Student: The target is a PIN domain-containing protein from Actinomycetota, or possibly one domain of it, and the binder is an 84-residue helical minibinder.

Target: MRVMIDTNVLLSSIIFRSSSTVSVIRASTQGPHELLLSTFVIEEARAVVARKWPKRREALEQYLLQLSFETIVTPLTPEPDLFDIRDPNDYPVLYSAIIGAADVFVTGDKDFVDVDVETPTIMTPSEFERFFSH

Starting binder: QLRRAFQRFKARAERLKAAISRRPDLRGDKEFRREFRRALRQLKSDMIDLVAEDPAIKGDFEFMREVLSVLREVARAFREARRR

Co-folded model of the target and the binder:
């Protein structure tokens, strides 16, 4: 399974060590699964850490260097109507997940409740853990 | 037991797809779309419960792909009906 995560899932695993988000990262980096990170998520994570936890900036870079993932480039100008997303500028990470052919997109953001896409399957960290983790 | 639970899950998915096909103007019916999204979230919850009860299933990636494909077929049917 190809698994994309949003910024909050990434940072919750690094900063807060939330058990469900740590489990998502661990399961996604073990075969046969692959972790995907969009360039939007990587840059947003850097910006958030620089603002909220500036002493953790180097730790974030070391974590990213050690983490096994495929990078998906988020387009600056998403194609409208290419996918069943009415405004891809409002959902840059989901758009990246579609472009990157993600099977699963992991997010706790309730804004995705009304998003109608065939793939990826959208899960919370808790749902992902219950479905994929031992 | 698991086979029967999976067949019940598939039957729910088929009923949701049938409900879509009975609605010729899905785009103009906001109440139905909201109710259907709620039902789709419940179907996802049923999928997760099906897999969560047996840890041995999580090592069967072909079965897990099959379970996900049932959910995706419902989501695809909803998306295609909205585009008409």
């Amino acid at each position: 399974m190809r698994v994309m995560i949003d910024t909050n899932v990434l940072l919750s695993s690094i900063i807060f060590r939330s058990s469900s988000t740590v489990s998502v990262i661990r399961a996604s980096t073990q075969g046969p699964h692959e972790l995907l990170l969009s360039t939007f998520v990587i840059e947003e994570a850097r910006a958030v850490v620089a603002r909220k936890w500036p002493k953790r900036r180097e730790a974030l870079e070391q974590y990213l260097l050690q983490l096994s993932f495929e990078t998906i480039v988020t387009p600056l100008t998403p194609e409208p109507d290419l996918f069943d997303i009415r405004d891809p500028n409002d959902y840059p990470v989901l758009y990246s997940a579609i472009i990157g052919a993600a099977d699963v997109f992991v997010t706790g953001d309730k804004d995705f409740v009304d998003v109608d896409v065939e793939t990826p399957t959208i899960m919370t960290p808790s749902e992902f853990e219950r479905f994929f983790s031992h | 037991q698991l086979r029967r639970a999976f067949q019940r899950f598939k039957a729910r998915a088929e009923r949701l797809k049938a409900a879509i096909s009975r609605r010729p103007d899905l785009r103009g019916d906001k109440e139905f779309r909201r109710e259907f999204r709620r039902a789709l979230r419940q179907l996802k919850s049923d999928m997760i419960d099906l897999v969560a009860e047996d840890p041995a299933i999580k090592g069967d990636f072909e079965f897990m792909r099959e379970v996900l494909s049932v959910l995706r077929e419902v989501a695809r049917a909803f998306r295609e009906a909205r585009r008409r």

Where do they meet?

Tutor: The target offers a hydrophobic patch around Met1, Phe131 and Phe132, bordered by Arg130 and acidic residues including Asp103, Asp116 and Glu118. The binder covers it mainly with helices 2 and 4. All structures and binding effects here are computed, not measured. Mutations are always in the binder, and the residues they touch belong to the target.

Student: The first round is F78K. Phe78, in helix 4, rests against Asp116. What happens?

Tutor: The change is predicted to destabilize the complex greatly. Lys78 forms a salt bridge with Asp116, but the binder's Arg37 loses its own, and the binder's Asp49 parts from the target's Arg130. The lysine may compete with Arg37, or the ring may have supported the binder's helices.

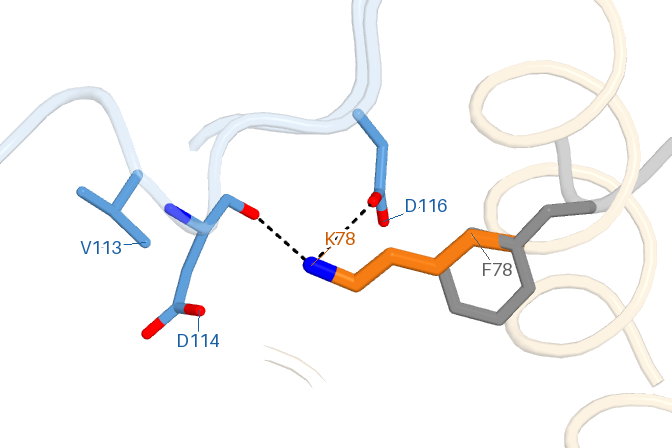
F78K beside the target's Val113, Asp114 and Asp116, with the old side chain gray, the new one orange and target residues blue. Only one of the repeated predictions is pictured each time, with dashes for its possible hydrogen bonds; the text follows the consensus of the predictions, so the two can differ.

Student: Next come R37Y, A52E, L68I and R82N. Arg37 pairs with Asp116, Ala52 touches Arg130, Leu68 lies against Met1, Thr121 and Phe131, and Arg82 pairs with Asp84 and Asp116.

Tutor: Together they are predicted to be strongly destabilizing, and no reliable arrangement emerges. Removing arginines that face acidic residues could be costly, but no single mutation can be blamed.

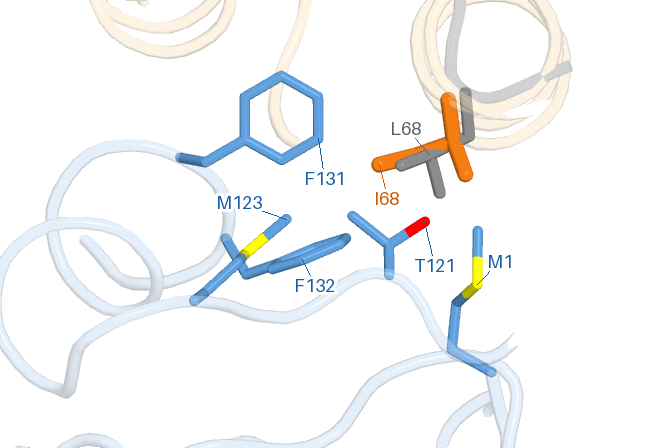
L68I with the target's Met1, Thr121, Met123, Phe131 and Phe132.

Student: What about M47V, V51M, K58T and R82N? Met47 and Val51 touch Phe131, Lys58 hydrogen-bonds to the backbone of Arg130 and Ser133, and Arg82 has its aspartate partners.

Tutor: A large destabilization is predicted, with the binder's position left uncertain. The set reshapes the packing around Phe131 and shortens polar side chains, and either could matter.

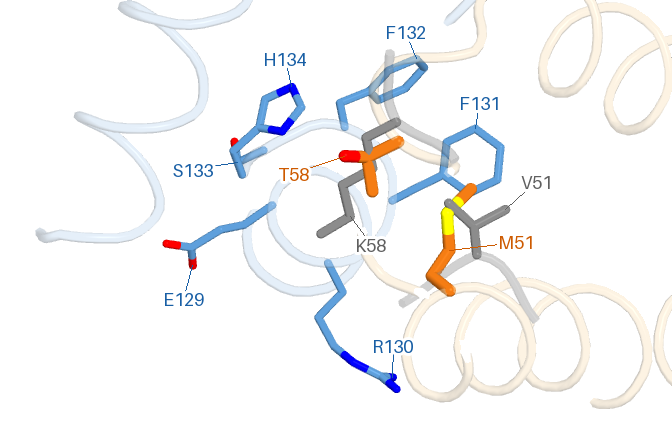
K58T and V51M, overlaid on the working design's pose, near the target's Arg130, Phe131 and Ser133.

Student: And A52G alone? Ala52, in helix 2, sits against Arg130.

Tutor: That is predicted to destabilize the complex severely. Gly52 only grazes Arg130. Glycine lacks alanine's methyl group and favors helices less, so it may loosen this stretch of the interface.

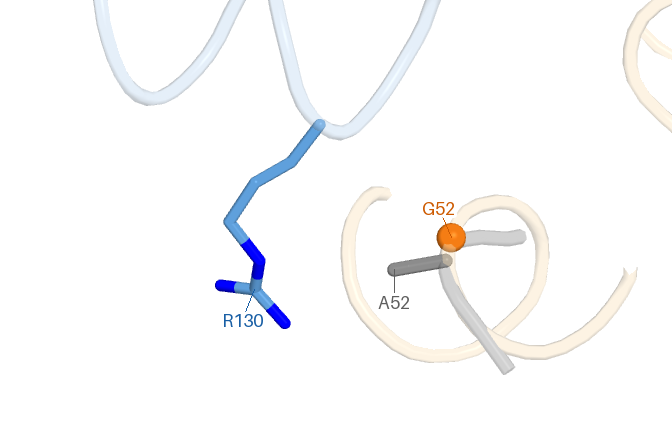
A52G beside the target's Arg130.

Student: V51A changes the neighboring valine, which contacts Phe131.

Tutor: The predicted complex is far less stable, and the binder finds no well-defined placement. Valine's branched side chain probably fills space beside the aromatic ring that alanine leaves empty.

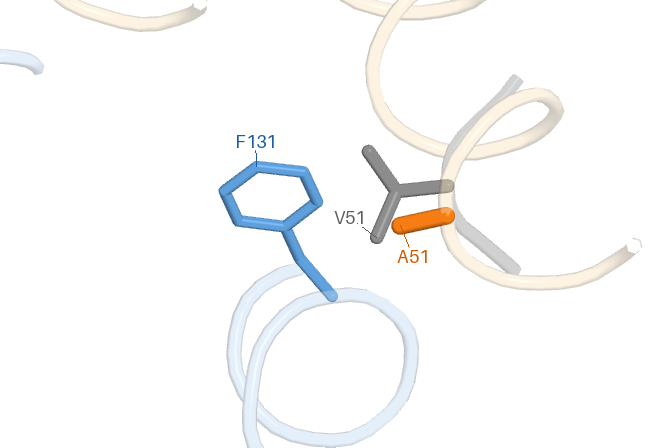
V51A beside the target's Phe131.

Student: Then R72N. Arg72, in helix 4, forms a salt bridge with Asp103, hydrogen-bonds to its backbone and to Thr121, and touches Thr119.

Tutor: This too is predicted to destabilize the complex heavily, leaving no trustworthy pose. Asparagine can donate hydrogen bonds, but it is neutral and probably too short to span those partners.

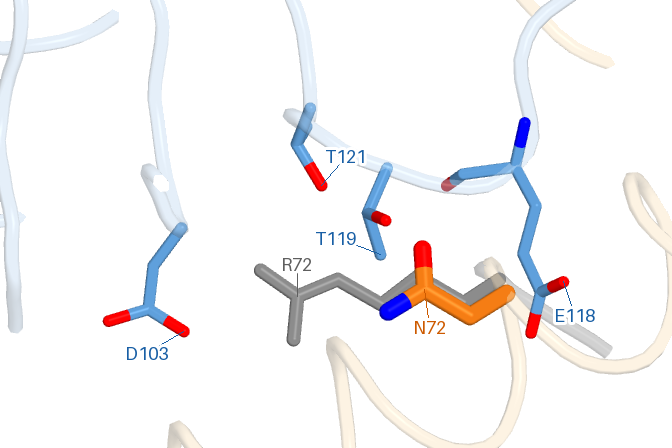
R72N, overlaid on the working design's pose, with the target's Asp103, Glu118, Thr119 and Thr121.

Student: How do R37H, K44Y, R65I and F78N fare? Arg37 and Phe78 meet Asp116, Lys44 bonds to Glu127 and the Ile122 backbone, and Arg65 leans on Met1.

Tutor: The prediction is a major loss of stability, without a dependable structure. Giving up positive charges opposite Asp116 and Glu127 is a plausible cause, though the effects can't be separated.

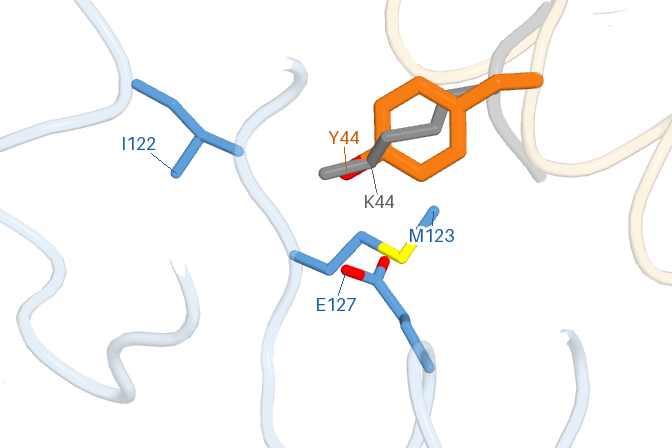
K44Y, overlaid on the working design's pose, with the target's Ile122, Met123 and Glu127.

Student: Now L68M. Leu68, in helix 4, nestles among Met1, Thr121 and Phe131.

Tutor: It is predicted to stabilize the complex, so it enters the working design. Met68 keeps the same partners, and the binder's Val67 now reaches Phe131. A flexible, unbranched chain may fit this hydrophobic space more comfortably.

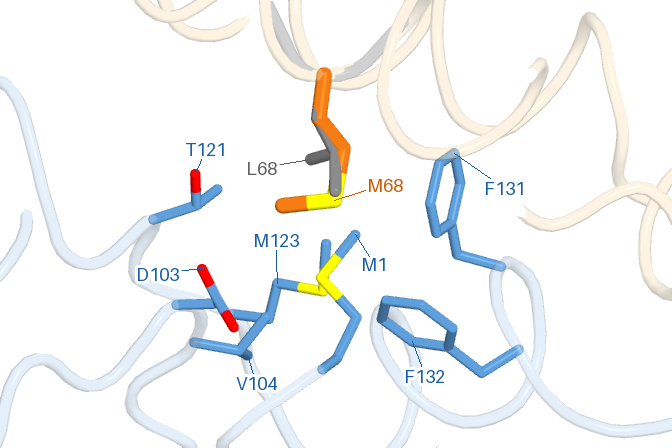
L68M with the target's Met1, Thr121, Met123, Phe131 and Phe132.

Student: On that background, what about F61M? Phe61, also in helix 4, lies against Pro32 and His33.

Tutor: The model gives a more stable complex, and Met61 is carried forward. It retains those neighbors and adds Met1, while the binder's Arg79 shows a salt bridge with Glu118. Methionine can probably bend toward Met1 where a rigid ring cannot.

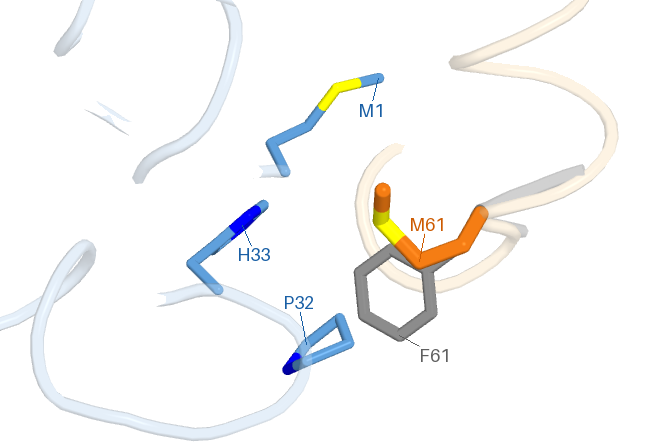
F61M with the target's Met1, Pro32 and His33.

Student: The next round combines M47F, M61A, F78N and R79N. Met47 touches Phe131, Met61 has the neighbors you just described, Phe78 touches Asp116, and Arg79 pairs with Glu118.

Tutor: They are predicted to destabilize the complex sharply, and its geometry is unresolved. Crowding at 47, a gap at 61 or the lost charge at 79 could each contribute.

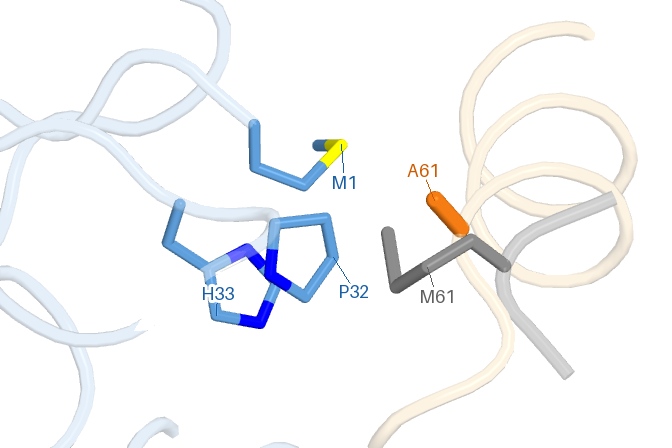
M61A with the target's Met1, Pro32 and His33.

Student: What does A52E do by itself? In the working design, Ala52 only brushes Arg130.

Tutor: It is predicted to destabilize the complex. Yet Glu52 lies against Arg130 and forms a salt bridge with it, and the binder's Arg65 gains one with Asp103. The contacts don't explain the loss, although exposed ion pairs often gain little over contact with water.

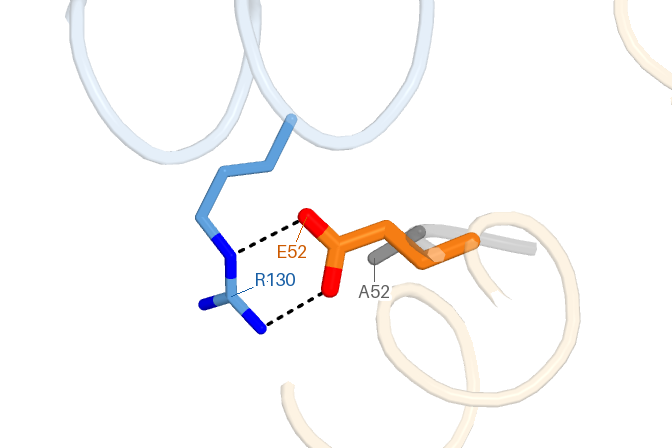
A52E beside the target's Arg130.

Student: And K58A? Lys58, in helix 3, hydrogen-bonds to the backbone of Arg130 and Ser133 and lies along Phe131.

Tutor: Predicted stability falls steeply, and the binder can't be placed with confidence. Lysine likely caps exposed carbonyls at the end of the target's last helix, which alanine cannot do.

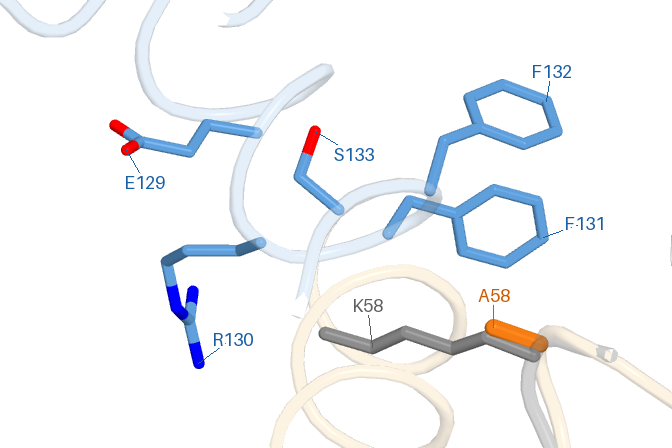
K58A, overlaid on the working design's pose, near the target's Arg130, Phe131 and Ser133.

Student: R37V follows. Arg37, in helix 2, touches Asp114 and forms a salt bridge with Asp116.

Tutor: The swap is predicted to destabilize the complex. Val37 hardly reaches Val113 or Asp114, and the binder also loses its Arg79 bridge to Glu118 and its Arg82 bridge to Asp84. This acidic loop seems to favor a long, positive side chain.

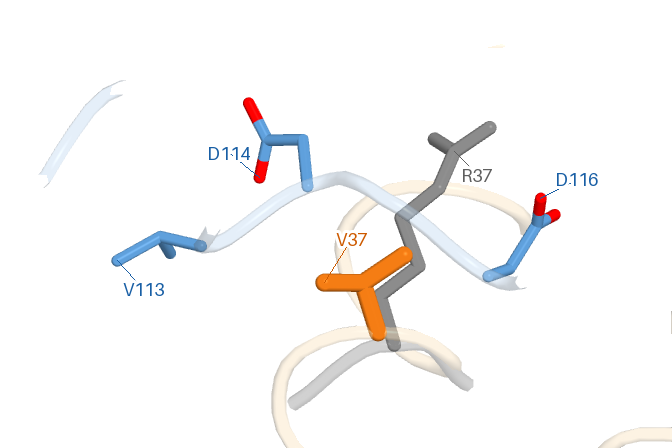
R37V with the target's Val113, Asp114 and Asp116.

Student: What about G28N, K58A, F78L and R79K? Gly28 is in a loop with no lasting target contact, Lys58 holds the backbone near Arg130, Phe78 touches Asp116, and Arg79 pairs with Glu118.

Tutor: The combination is predicted to be highly destabilizing and yields no settled pose. K58A did that alone, so we learn little about the others.

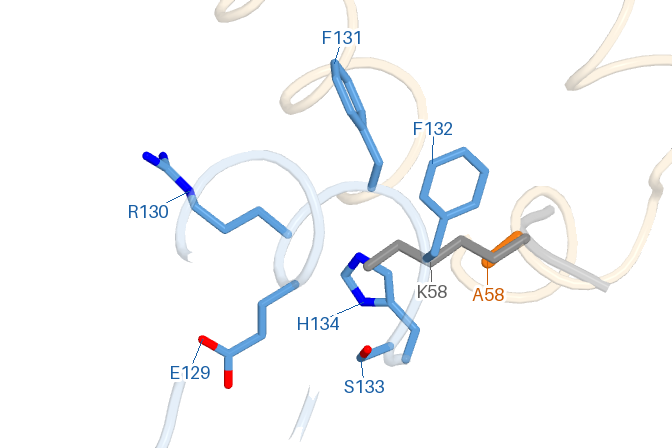
K58A near the target's Arg130, Phe131, Ser133 and His134.

Student: Then F32A, A52E, A75M and R83A. The binder's Phe32 and Arg83 have no regular target partners, Ala52 skims Arg130, and Ala75, in helix 4, scarcely meets Val117 and Glu118.

Tutor: This set is predicted to stabilize the complex, and all four join the working design. Met75 settles against Asp116 and Glu118, Glu52 pairs with Arg130, and the new alanines make no persistent contact. The binder's Arg79 trades its Glu118 bridge for a hydrogen bond to the Asp116 backbone, and its Arg65 pairs with Asp103.

Student: But wasn't A52E unfavorable alone?

Tutor: Yes, so the other mutations apparently outweigh or alter its effect. Met75 filling space along the loop is a reasonable guess, but no variant isolates it.

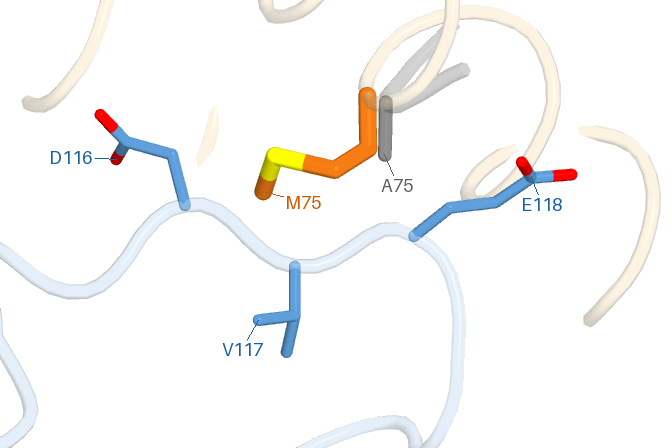
A75M with the target's Asp116, Val117 and Glu118.

Student: Next are I48Q, E52R, R72S and F78Y. Ile48 touches Glu127, Arg130 and Phe131, Glu52 pairs with Arg130, Arg72 bonds to Thr121 and the Asp103 backbone, and Phe78 touches Asp116.

Tutor: The complex is predicted to be much less stable, with no clear binding arrangement. Shortening Arg72 echoes R72N, but a polar residue beside Phe131 or an arginine facing Arg130 might also hurt.

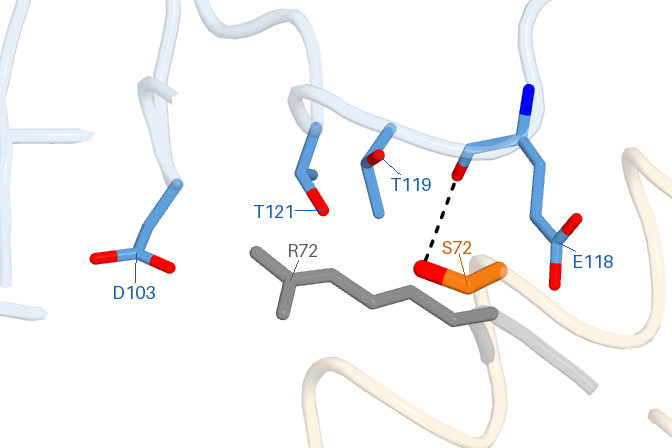
R72S with the target's Asp103, Glu118, Thr119 and Thr121.

Student: How about R37N, M64A, L71I and F78Y? Arg37 meets Asp114 and Asp116, Met64 covers Phe131 and Phe132, Leu71 grazes Thr121, and Phe78 rests on Asp116.

Tutor: They are predicted to destabilize the complex substantially. Asn37 keeps Asp114 but loses the Asp116 bridge, Ala64 loses Phe132, and Ile71 has no consistent partner. Tyr78 still touches Asp116, but the binder's Arg79 lets go of it. Thinner coverage of both the acidic loop and the aromatic patch may be responsible.

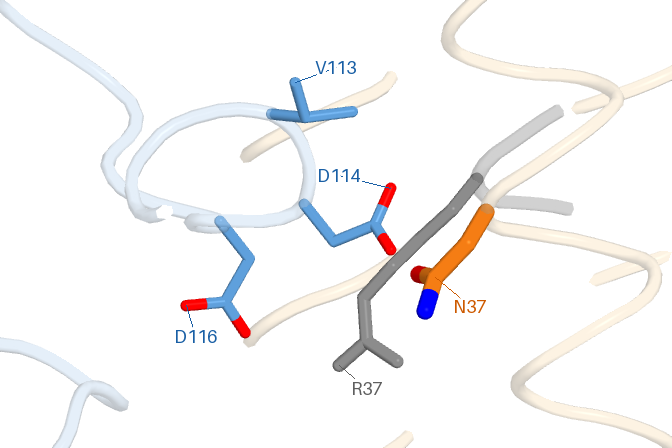
R37N with the target's Val113, Asp114 and Asp116.

Student: And R41I, E52W, R65Y and R79K? Arg41 just brushes Val113, Glu52 pairs with Arg130, Arg65 touches Met1 and pairs with Asp103, and Arg79 bonds to the Asp116 backbone and touches Val117.

Tutor: Here the model predicts a pronounced destabilization. Ile41 remains marginal, Trp52 lies on Arg130 without an ion pair, Tyr65 swaps the Asp103 salt bridge for a hydrogen bond, and Lys79 shifts to Asp84. Losing charge pairing and the hold on the loop together may explain it.

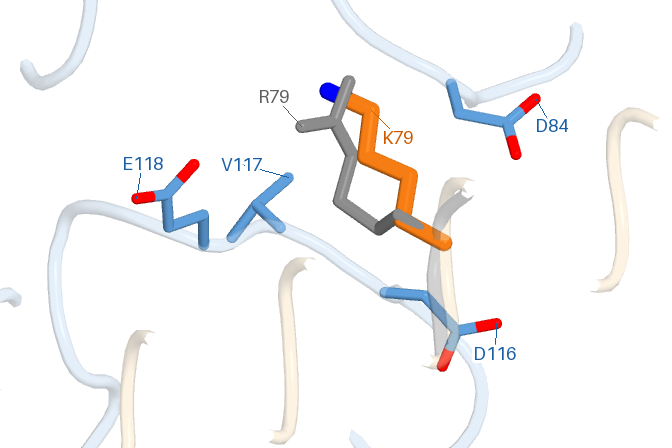
R79K with the target's Asp84, Asp116, Val117 and Glu118.

Student: Which design comes out best overall?

Tutor: The one carrying F32A, A52E, F61M, L68M, A75M and R83A. It is predicted to form a far more stable complex than the starting binder, with a confidently modelled interface.

Final binder: QLRRAFQRFKARAERLKAAISRRPDLRGDKEARREFRRALRQLKSDMIDLVEEDPAIKGDMEFMREVMSVLREVMRAFREARAR

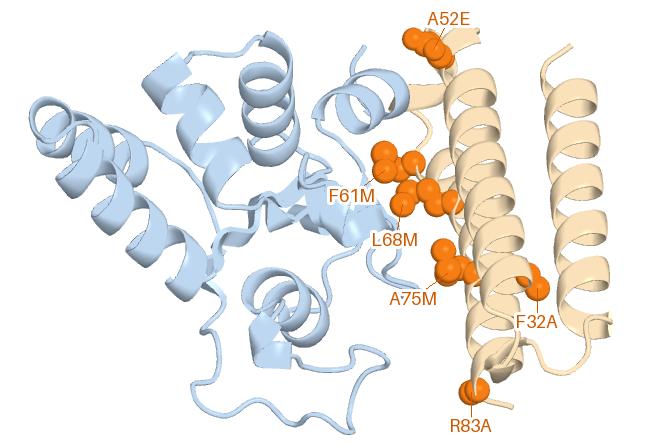
The whole final complex, with the target pale blue, the binder pale orange and side chains that differ from the start as orange spheres.

Student: So what does this target want from a binder?

Tutor: The predictions favor close hydrophobic packing around its Phe131, Phe132 and Met1, supplied by the binder's Met47, Ile48, Val51, Met61, Met64, Val67 and Met68. Single mutations support methionine at 61 and 68, and valine over alanine at 51.

Around that patch, they favor long, positive binder side chains: Lys58 for the target's backbone at Arg130 and Ser133, Arg72 for Asp103 and Thr121, and Arg37 for Asp116. The binder's Lys44, Arg65, Arg79 and Arg82 also make polar contacts, but change only in groups, so their individual worth is less certain. The same holds for Met75, which sits with Phe78 against the acidic loop.

The predictions argue against shortening the side chains at 37, 51, 58 and 72, and against glycine at 52 or lysine at 78. They also warn against judging a mutation by its new salt bridge, since F78K and A52E each make one and each, alone, is predicted to destabilize the complex.